# Side-chain replacements in a nanobody against a bacterial phosphatidylinositol kinase

Target, bacterial phosphatidylinositol kinase (possibly a single domain): MRSARILNHGQVAGLLEELLDGTFRFSYDPMYLASDKPPISLTLPKSEGPFVAPTLFPYFFGLLSEGSARELQVQTLNIDEDDTFGLLVATGEDTVGSVSIERLT

Starting nanobody, numbered sequentially along the chain: EVQLVESGGGLVQAGESLRLSCAASGSVSDIIVMGWYRQPPGKQREGVAAITSGDDADYAESVKGRFAISKANAKNTVYLQMNSLRPEDTAVYYCKVTTRDGQYWGQGTQVTVSS

A model of the two together, with the target as the first chain:
Amino acid sequence: MRSARILNHGQVAGLLEELLDGTFRFSYDPMYLASDKPPISLTLPKSEGPFVAPTLFPYFFGLLSEGSARELQVQTLNIDEDDTFGLLVATGEDTVGSVSIERLT
Amino acid sequence: EVQLVESGGGLVQAGESLRLSCAASGSVSDIIVMGWYRQPPGKQREGVAAITSGDDADYAESVKGRFAISKANAKNTVYLQMNSLRPEDTAVYYCKVTTRDGQYWGQGTQVTVSS
């Protein structure tokens, strides 16, 4: 099981987990959920959670590097090209937009 | 529609404890999260603690280890136990409830901590 903290504008927004069976789980942080901040995605509305999916949620999948940048990550970081959690964390500190990813485990 | 009734504020000495309560009524079946905010004198309102309907809780860094949020589901009531109070905890404390329909605020209760 691997997990990452999701931040929005520097505030902890939630927890993304890859479970042992390969499913993904996302839960908003309680204080983010209580705040006036918007959901990180329209597909992940603010609710008490958790969200569960068999593959990486579309919002997070859209943050991944593509093309030669992704190929470079796969080669230099020794990450399987199908390891979407690993690729997300590898991108994480410098995503486009307001969201950043901090690996926890 | 949700109505909130707050209680438990007051004047205490540094190091003492207070317990705040907030009872929610009305359309309470859709509550997602309940929480506490505070507004110190001359400052902007800041988050203190929140708890989800599933009992997940988190806190502002400045209160971790001293404050505890809890709820009584049968009463739709959220509590804030405030231990080891410091003068910088002086503020108006607000209950906030988020439902699928919107967000609701209590009227606020004054907490004053003297040294």

All structures and binding outcomes described here were computed, and none was measured experimentally.

## Ala57Thr

Binder Ala57, in CDR2, lay at the edge of target Pro30. In the computational screen, Ala57Thr was predicted to weaken binding greatly relative to the starting template. No reliable complex emerged. Threonine adds a branch and a hydroxyl group, but alanine's marginal contact did not explain so large a loss.

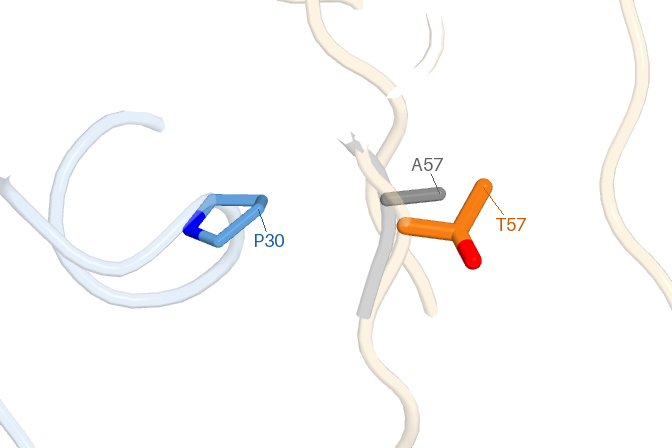
Ala57Thr beside target Pro30, with the old side chain gray, the new one orange and target residues blue. The close-ups each come from a single predicted structure, whose polar contacts are dashed; the text goes by what most predictions agree on, which may be fewer bonds.

## Asp58Lys

Binder Asp58, in CDR2, rested against target Asp29 and Pro30, placing two negative charges close together. According to the prediction, Asp58Lys made the binder much worse at holding the target. The design had no dependable binding position. Although lysine offered a complementary charge, its long side chain may not have fitted this close to the target.

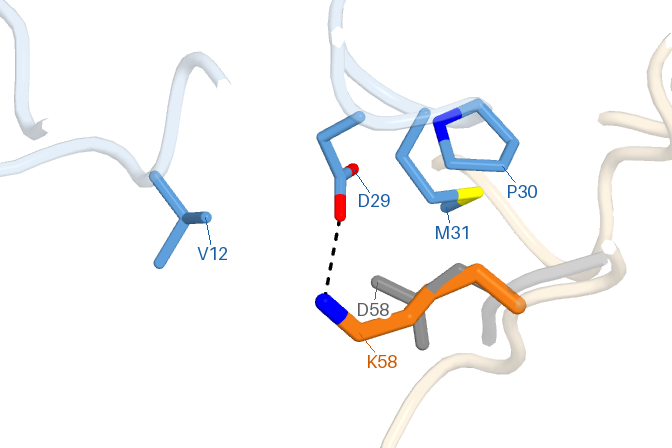
Asp58Lys with target Asp29, Pro30 and Met31.

## Ile32Leu

Binder Ile32, in CDR1, lay against target Leu33, Ser47 and Glu48. The complex bearing Ile32Leu was likely looser than that of the template. Leucine kept only a glancing contact with target Glu48. The two side chains are isomers, so the position of the branch probably mattered more than hydrophobicity.

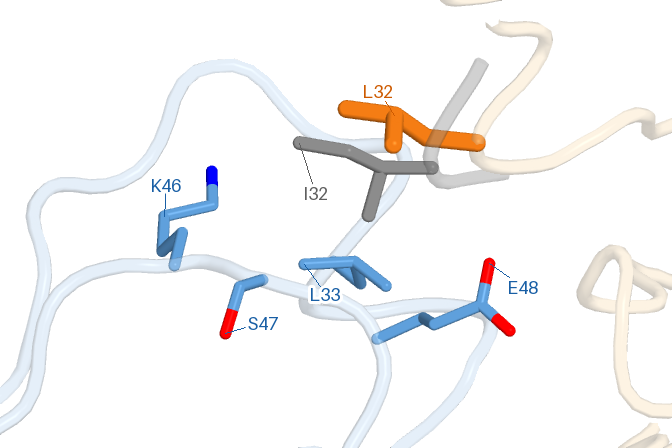
Ile32Leu with target Leu33, Ser47 and Glu48.

## Val33Phe, Ile51His, Ser53Thr and Asp58Glu

In CDR1, binder Val33 sat against target Leu33 and Ala34. In CDR2, Ile51 grazed target Pro30, Ser53 grazed target Glu48, and Asp58 adjoined target Asp29 and Pro30. Together, the four replacements amounted to a large predicted downgrade to binding. The binder could not be placed with confidence. Phenylalanine may have crowded the target helix, and glutamate retained the like charge, but no replacement could be singled out.

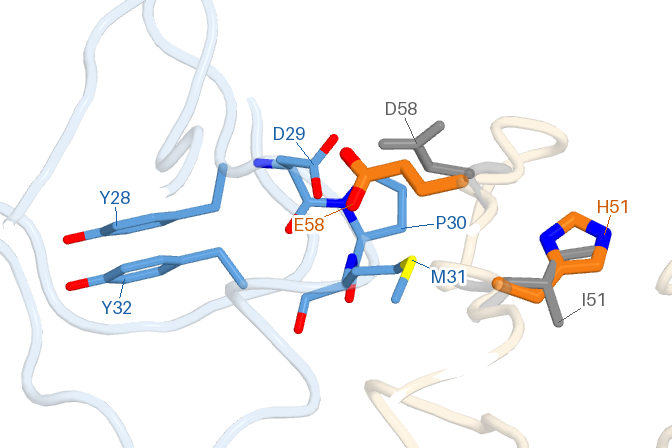
Asp58Glu and Ile51His overlaid on the template's pose, near target Asp29, Pro30 and Met31.

## Gly54Leu

Binder Gly54, in CDR2, had no persistent contact with the target. The computed call for Gly54Leu was that binding went up. Leucine reached target Glu48, in a loop. Glutamate has a short hydrocarbon stretch beneath its charged tip, and covering it probably added buried surface where glycine supplied none. This design became the template.

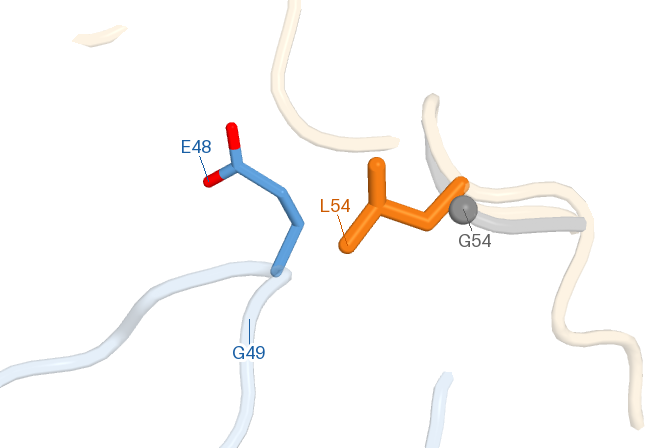
Gly54Leu with target Glu48 and Gly49.

## Val33Gln

Binder Val33 made nonpolar contacts with the helical target residues Leu33 and Ala34. The Val33Gln design was predicted to bind far less avidly than the template. It yielded no credible complex. Glutamine is longer than valine and ends in an amide, which probably suited this close hydrophobic contact poorly.

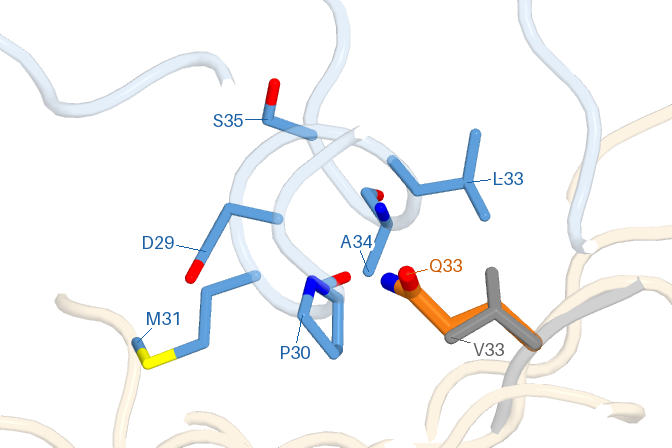
Val33Gln overlaid on the template's pose, near target Leu33 and Ala34.

## Asp58Phe

Binder Asp58 still bordered target Pro30 and the like-charged Asp29. The screen predicted that Asp58Phe would weaken binding severely. The binder's placement became uncertain. Both phenylalanine and lysine removed the repulsion yet fared badly, suggesting that limited room outweighed charge here.

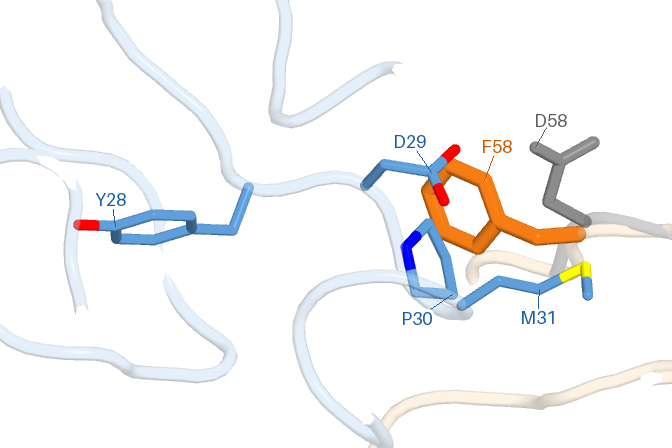
Asp58Phe overlaid on the template's pose, near target Asp29, Pro30 and Met31.

## Lys96Tyr

Binder Lys96, in CDR3, formed a salt bridge with target Asp36 and a hydrogen bond to the backbone of target Ala34. By the prediction, Lys96Tyr left the binder much less able to hold the target. No well-defined pose remained. Tyrosine could not supply the positive charge, and its rigid ring may have fitted poorly where a flexible chain had been.

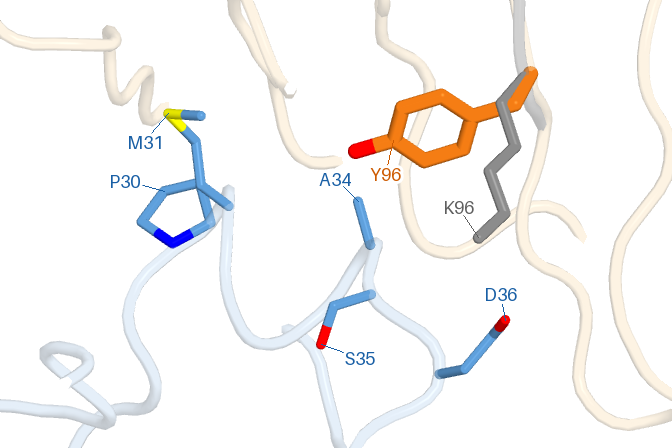
Lys96Tyr overlaid on the template's pose, near target Ala34, Ser35 and Asp36.

## Val33Lys

Binder Val33 was nestled against target Leu33 and Ala34. With Val33Lys, the modelled complex was likely far looser than with the template. Its arrangement could not be established. Burying a charge against nonpolar residues is costly, and this result, like that for glutamine, suggested a preference for a compact hydrophobic side chain.

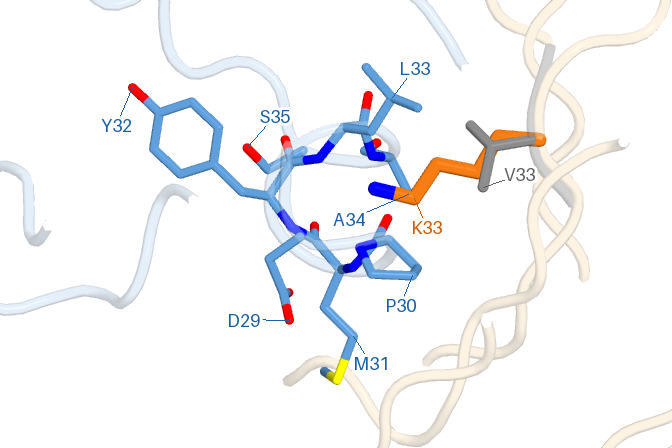
Val33Lys overlaid on the template's pose, near target Leu33 and Ala34.

## Thr52Gln

Binder Thr52, in CDR2, lay against target Pro30. Thr52Gln represented a major downgrade in predicted binding. The model offered no trustworthy pose. A short, branched threonine can sit closely against a proline ring, a fit that the longer, more flexible glutamine probably could not reproduce.

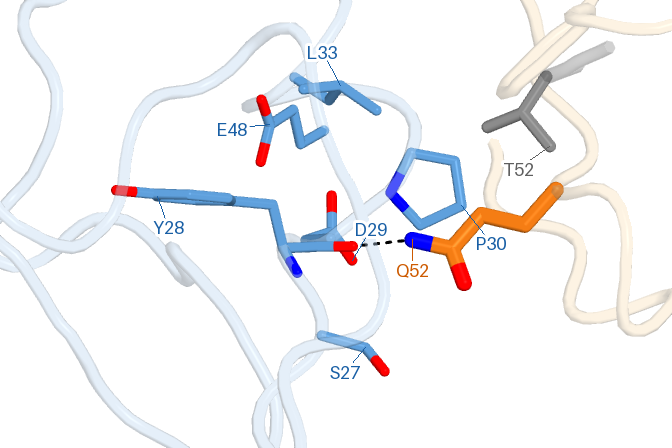
Thr52Gln with target Asp29, Pro30 and Leu33.

## Ile32Lys, Val33Glu, Thr52Gln and Leu54Asn

Binder Ile32 contacted target Leu33 and Glu48, while Val33 met target Leu33 and Ala34. Binder Thr52 and Leu54 lay against target Pro30 and Glu48, respectively. For the combined replacements, predicted binding was sharply down. No convincing complex formed in the model. Four packing side chains had become charged or more polar, and Thr52Gln had already been damaging alone, so the effects of the other three were unresolved.

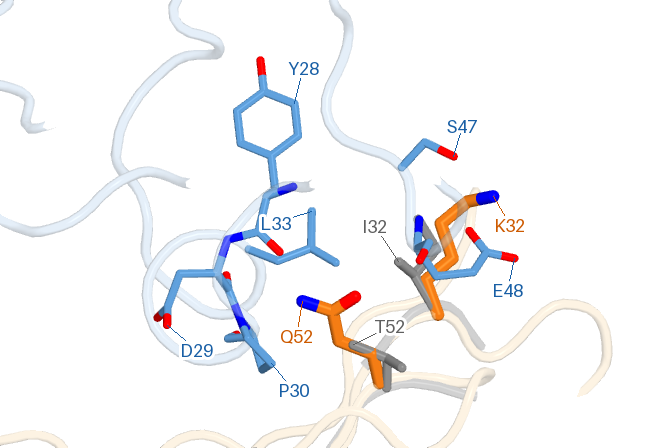
Ile32Lys and Thr52Gln overlaid on the template's pose, near target Pro30, Leu33 and Glu48.

## Tyr59Lys

Binder Tyr59, in CDR2, only brushed target Met31. The Tyr59Lys design was expected to bind about as well as the template. Lysine made the same faint contact, suggesting that this peripheral side chain contributed little. The replacement was not carried forward.

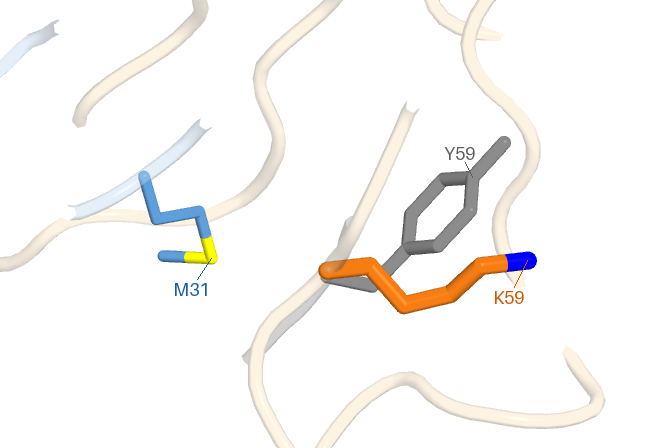
Tyr59Lys beside target Met31.

## Ile32Phe, Val33Tyr, Ser53Arg and Asp56Tyr

Binder Ile32 lay against target Leu33 and Glu48, and Val33 against target Leu33 and Ala34. In CDR2, Ser53 and Asp56 lightly touched target Glu48 and Pro30, respectively. In the screen, these replacements were predicted to weaken binding greatly. The binder lacked a reliable position on the target. All four side chains grew, making crowding plausible, although its source was not isolated.

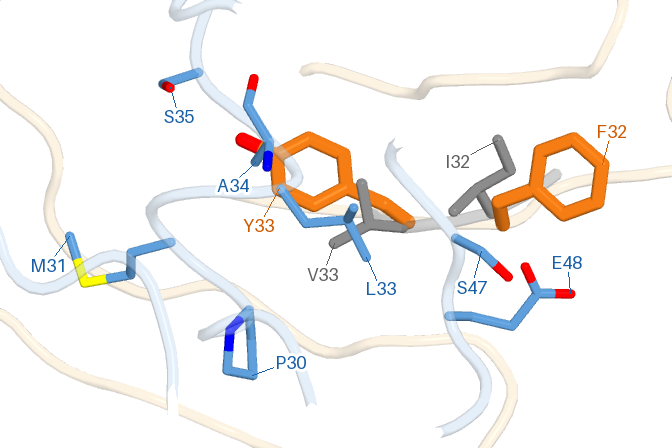
Val33Tyr and Ile32Phe overlaid on the template's pose, near target Leu33, Ala34 and Glu48.

## Asp56Val, Ala57Thr, Asp58Ser and Thr98Val

Binder Asp56 and Ala57 skimmed target Pro30, and Asp58 abutted target Asp29 and Pro30. In CDR3, Thr98 made slight contact with target Leu33 and Ala34. According to the prediction, the four replacements made the binder better at holding the target.

Binder Ser58 hydrogen-bonded to target Asp29 and the backbone of target Met31 while keeping contact with Pro30. Binder Val56 settled against target Pro30 and Val98 against target Ala34. Binder Thr57 remained marginal, and Ile32 lost contact with target Leu33.

The gain plausibly came from exchanging a repulsive charge for a small hydrogen-bond donor and adding nonpolar contacts, but no single replacement could be credited. Ala57Thr, damaging alone, was evidently tolerated in this setting. All four replacements entered the template.

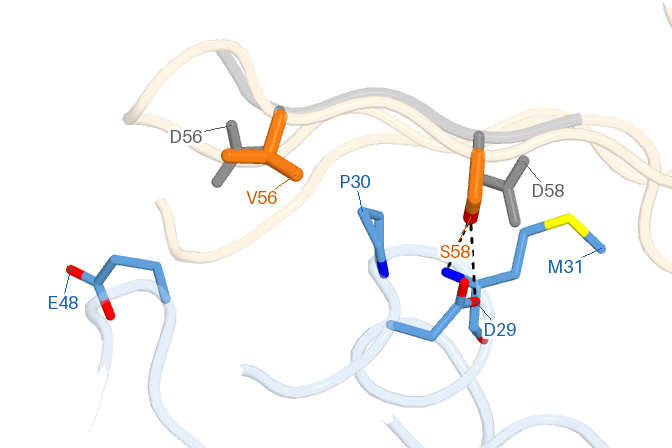
Asp58Ser and Asp56Val with target Asp29, Pro30 and Met31.

## Lys96Met

Binder Lys96 retained its bonds to target Asp36 and the backbone of target Ala34. The complex bearing Lys96Met was predicted to be looser than that of the template. Methionine lay against target Ala34 but made neither polar interaction. Elsewhere, binder Ile32 and Leu54 shifted from target Glu48 to target Ser47 and Pro50, respectively, and binder Arg100 gained a hydrogen bond to the backbone of target Ser47. Methionine roughly preserves lysine's shape, so the loss pointed to the charged amine as the important feature.

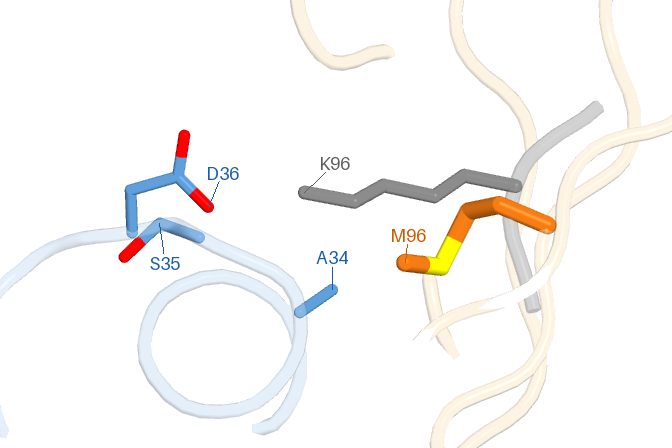
Lys96Met with target Ala34, Ser35 and Asp36.

## Ile32Gln, Val33Met, Ser58Phe and Tyr59Phe

Binder Ile32 contacted target Glu48, Val33 met target Leu33 and Ala34, and Tyr59 grazed target Met31. Binder Ser58 touched target Pro30 and hydrogen-bonded to target Asp29 and the Met31 backbone. This set of replacements was a steep downgrade to computed binding. No pose could be assigned with confidence. Phenylalanine at position 58 could form neither side-chain hydrogen bond and had fared badly before, though the other replacements may also have contributed.

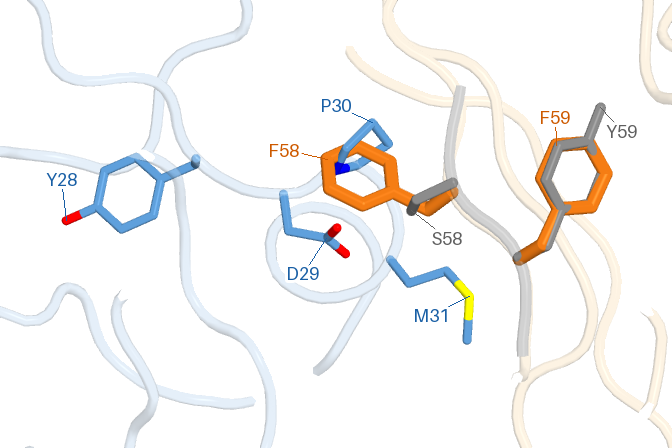
Ser58Phe and Tyr59Phe overlaid on the template's pose, near target Asp29, Pro30 and Met31.

## Ala50Ser, Leu54Ser, Ser58Ala and Arg100Tyr

In CDR2, binder Ala50 lay against target Pro30 and Met31, Leu54 covered target Glu48, and Ser58 bonded to target Asp29 and the Met31 backbone. In CDR3, Arg100 formed a salt bridge with target Glu48. The computed call for these replacements was that binding fell markedly.

Binder Ser50 preserved alanine's contacts, and Ser54 and Ser53 gained hydrogen bonds to target Glu48, from which binder Ile32 withdrew. Binder Ala58 still touched target Pro30 but lost both hydrogen bonds, while Tyr100 gave up the salt bridge and merely brushed target Ser47. The new bonds apparently did not offset these losses, whose separate costs were unknown.

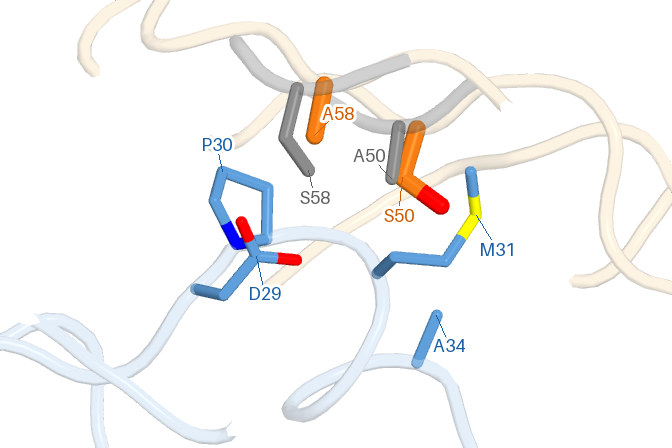
Ser58Ala and Ala50Ser with target Asp29, Pro30 and Met31.

## Final design and interface requirements

The best design carried Gly54Leu, Asp56Val, Ala57Thr, Asp58Ser and Thr98Val. It was predicted to bind far better than the starting nanobody, with moderate confidence in the modelled interface.

Final sequence: EVQLVESGGGLVQAGESLRLSCAASGSVSDIIVMGWYRQPPGKQREGVAAITSLDVTSYAESVKGRFAISKANAKNTVYLQMNSLRPEDTAVYYCKVVTRDGQYWGQGTQVTVSS

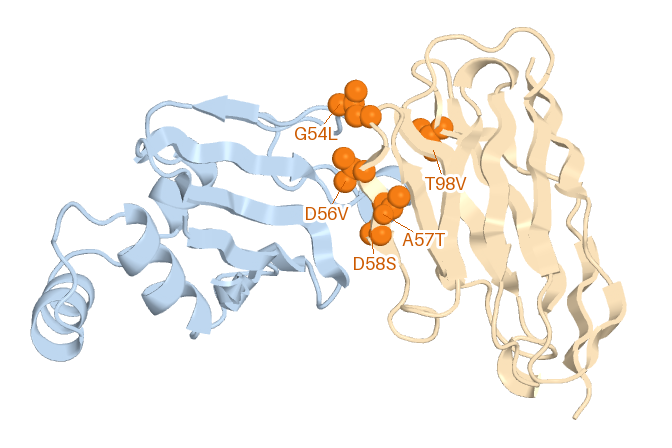
The final complex, with the target pale blue, the binder pale orange and side chains that differ from the start as orange spheres.

The predictions favored compact side chains against the target helix at Pro30, Met31, Leu33 and Ala34. Binder Ala50, Thr52 and Val56 surrounded target Pro30, while Val33 and Val98 covered target Ala34. Binder Tyr37, in the framework, hydrogen-bonded to the Ala34 backbone, although this position was never varied.

The flanking acidic residues were best matched in different ways. Target Asp29 was paired with a small donor, binder Ser58. Target Asp36 was met by the positive charge of binder Lys96 and a hydrogen bond from Gln103. Target Glu48 accepted nonpolar contacts from binder Ile32 and Leu54 alongside a salt bridge from Arg100. The support for Val56, Ser58, Val98 and Arg100 came only from combined replacements.

The predictions disfavored long or bulky side chains at binder positions 33, 52 and 58, even where the charge looked complementary, as well as leucine at position 32 and loss of the charge at position 96. They favored keeping these close fits and adding modest hydrophobic contact where room remained, as at position 54.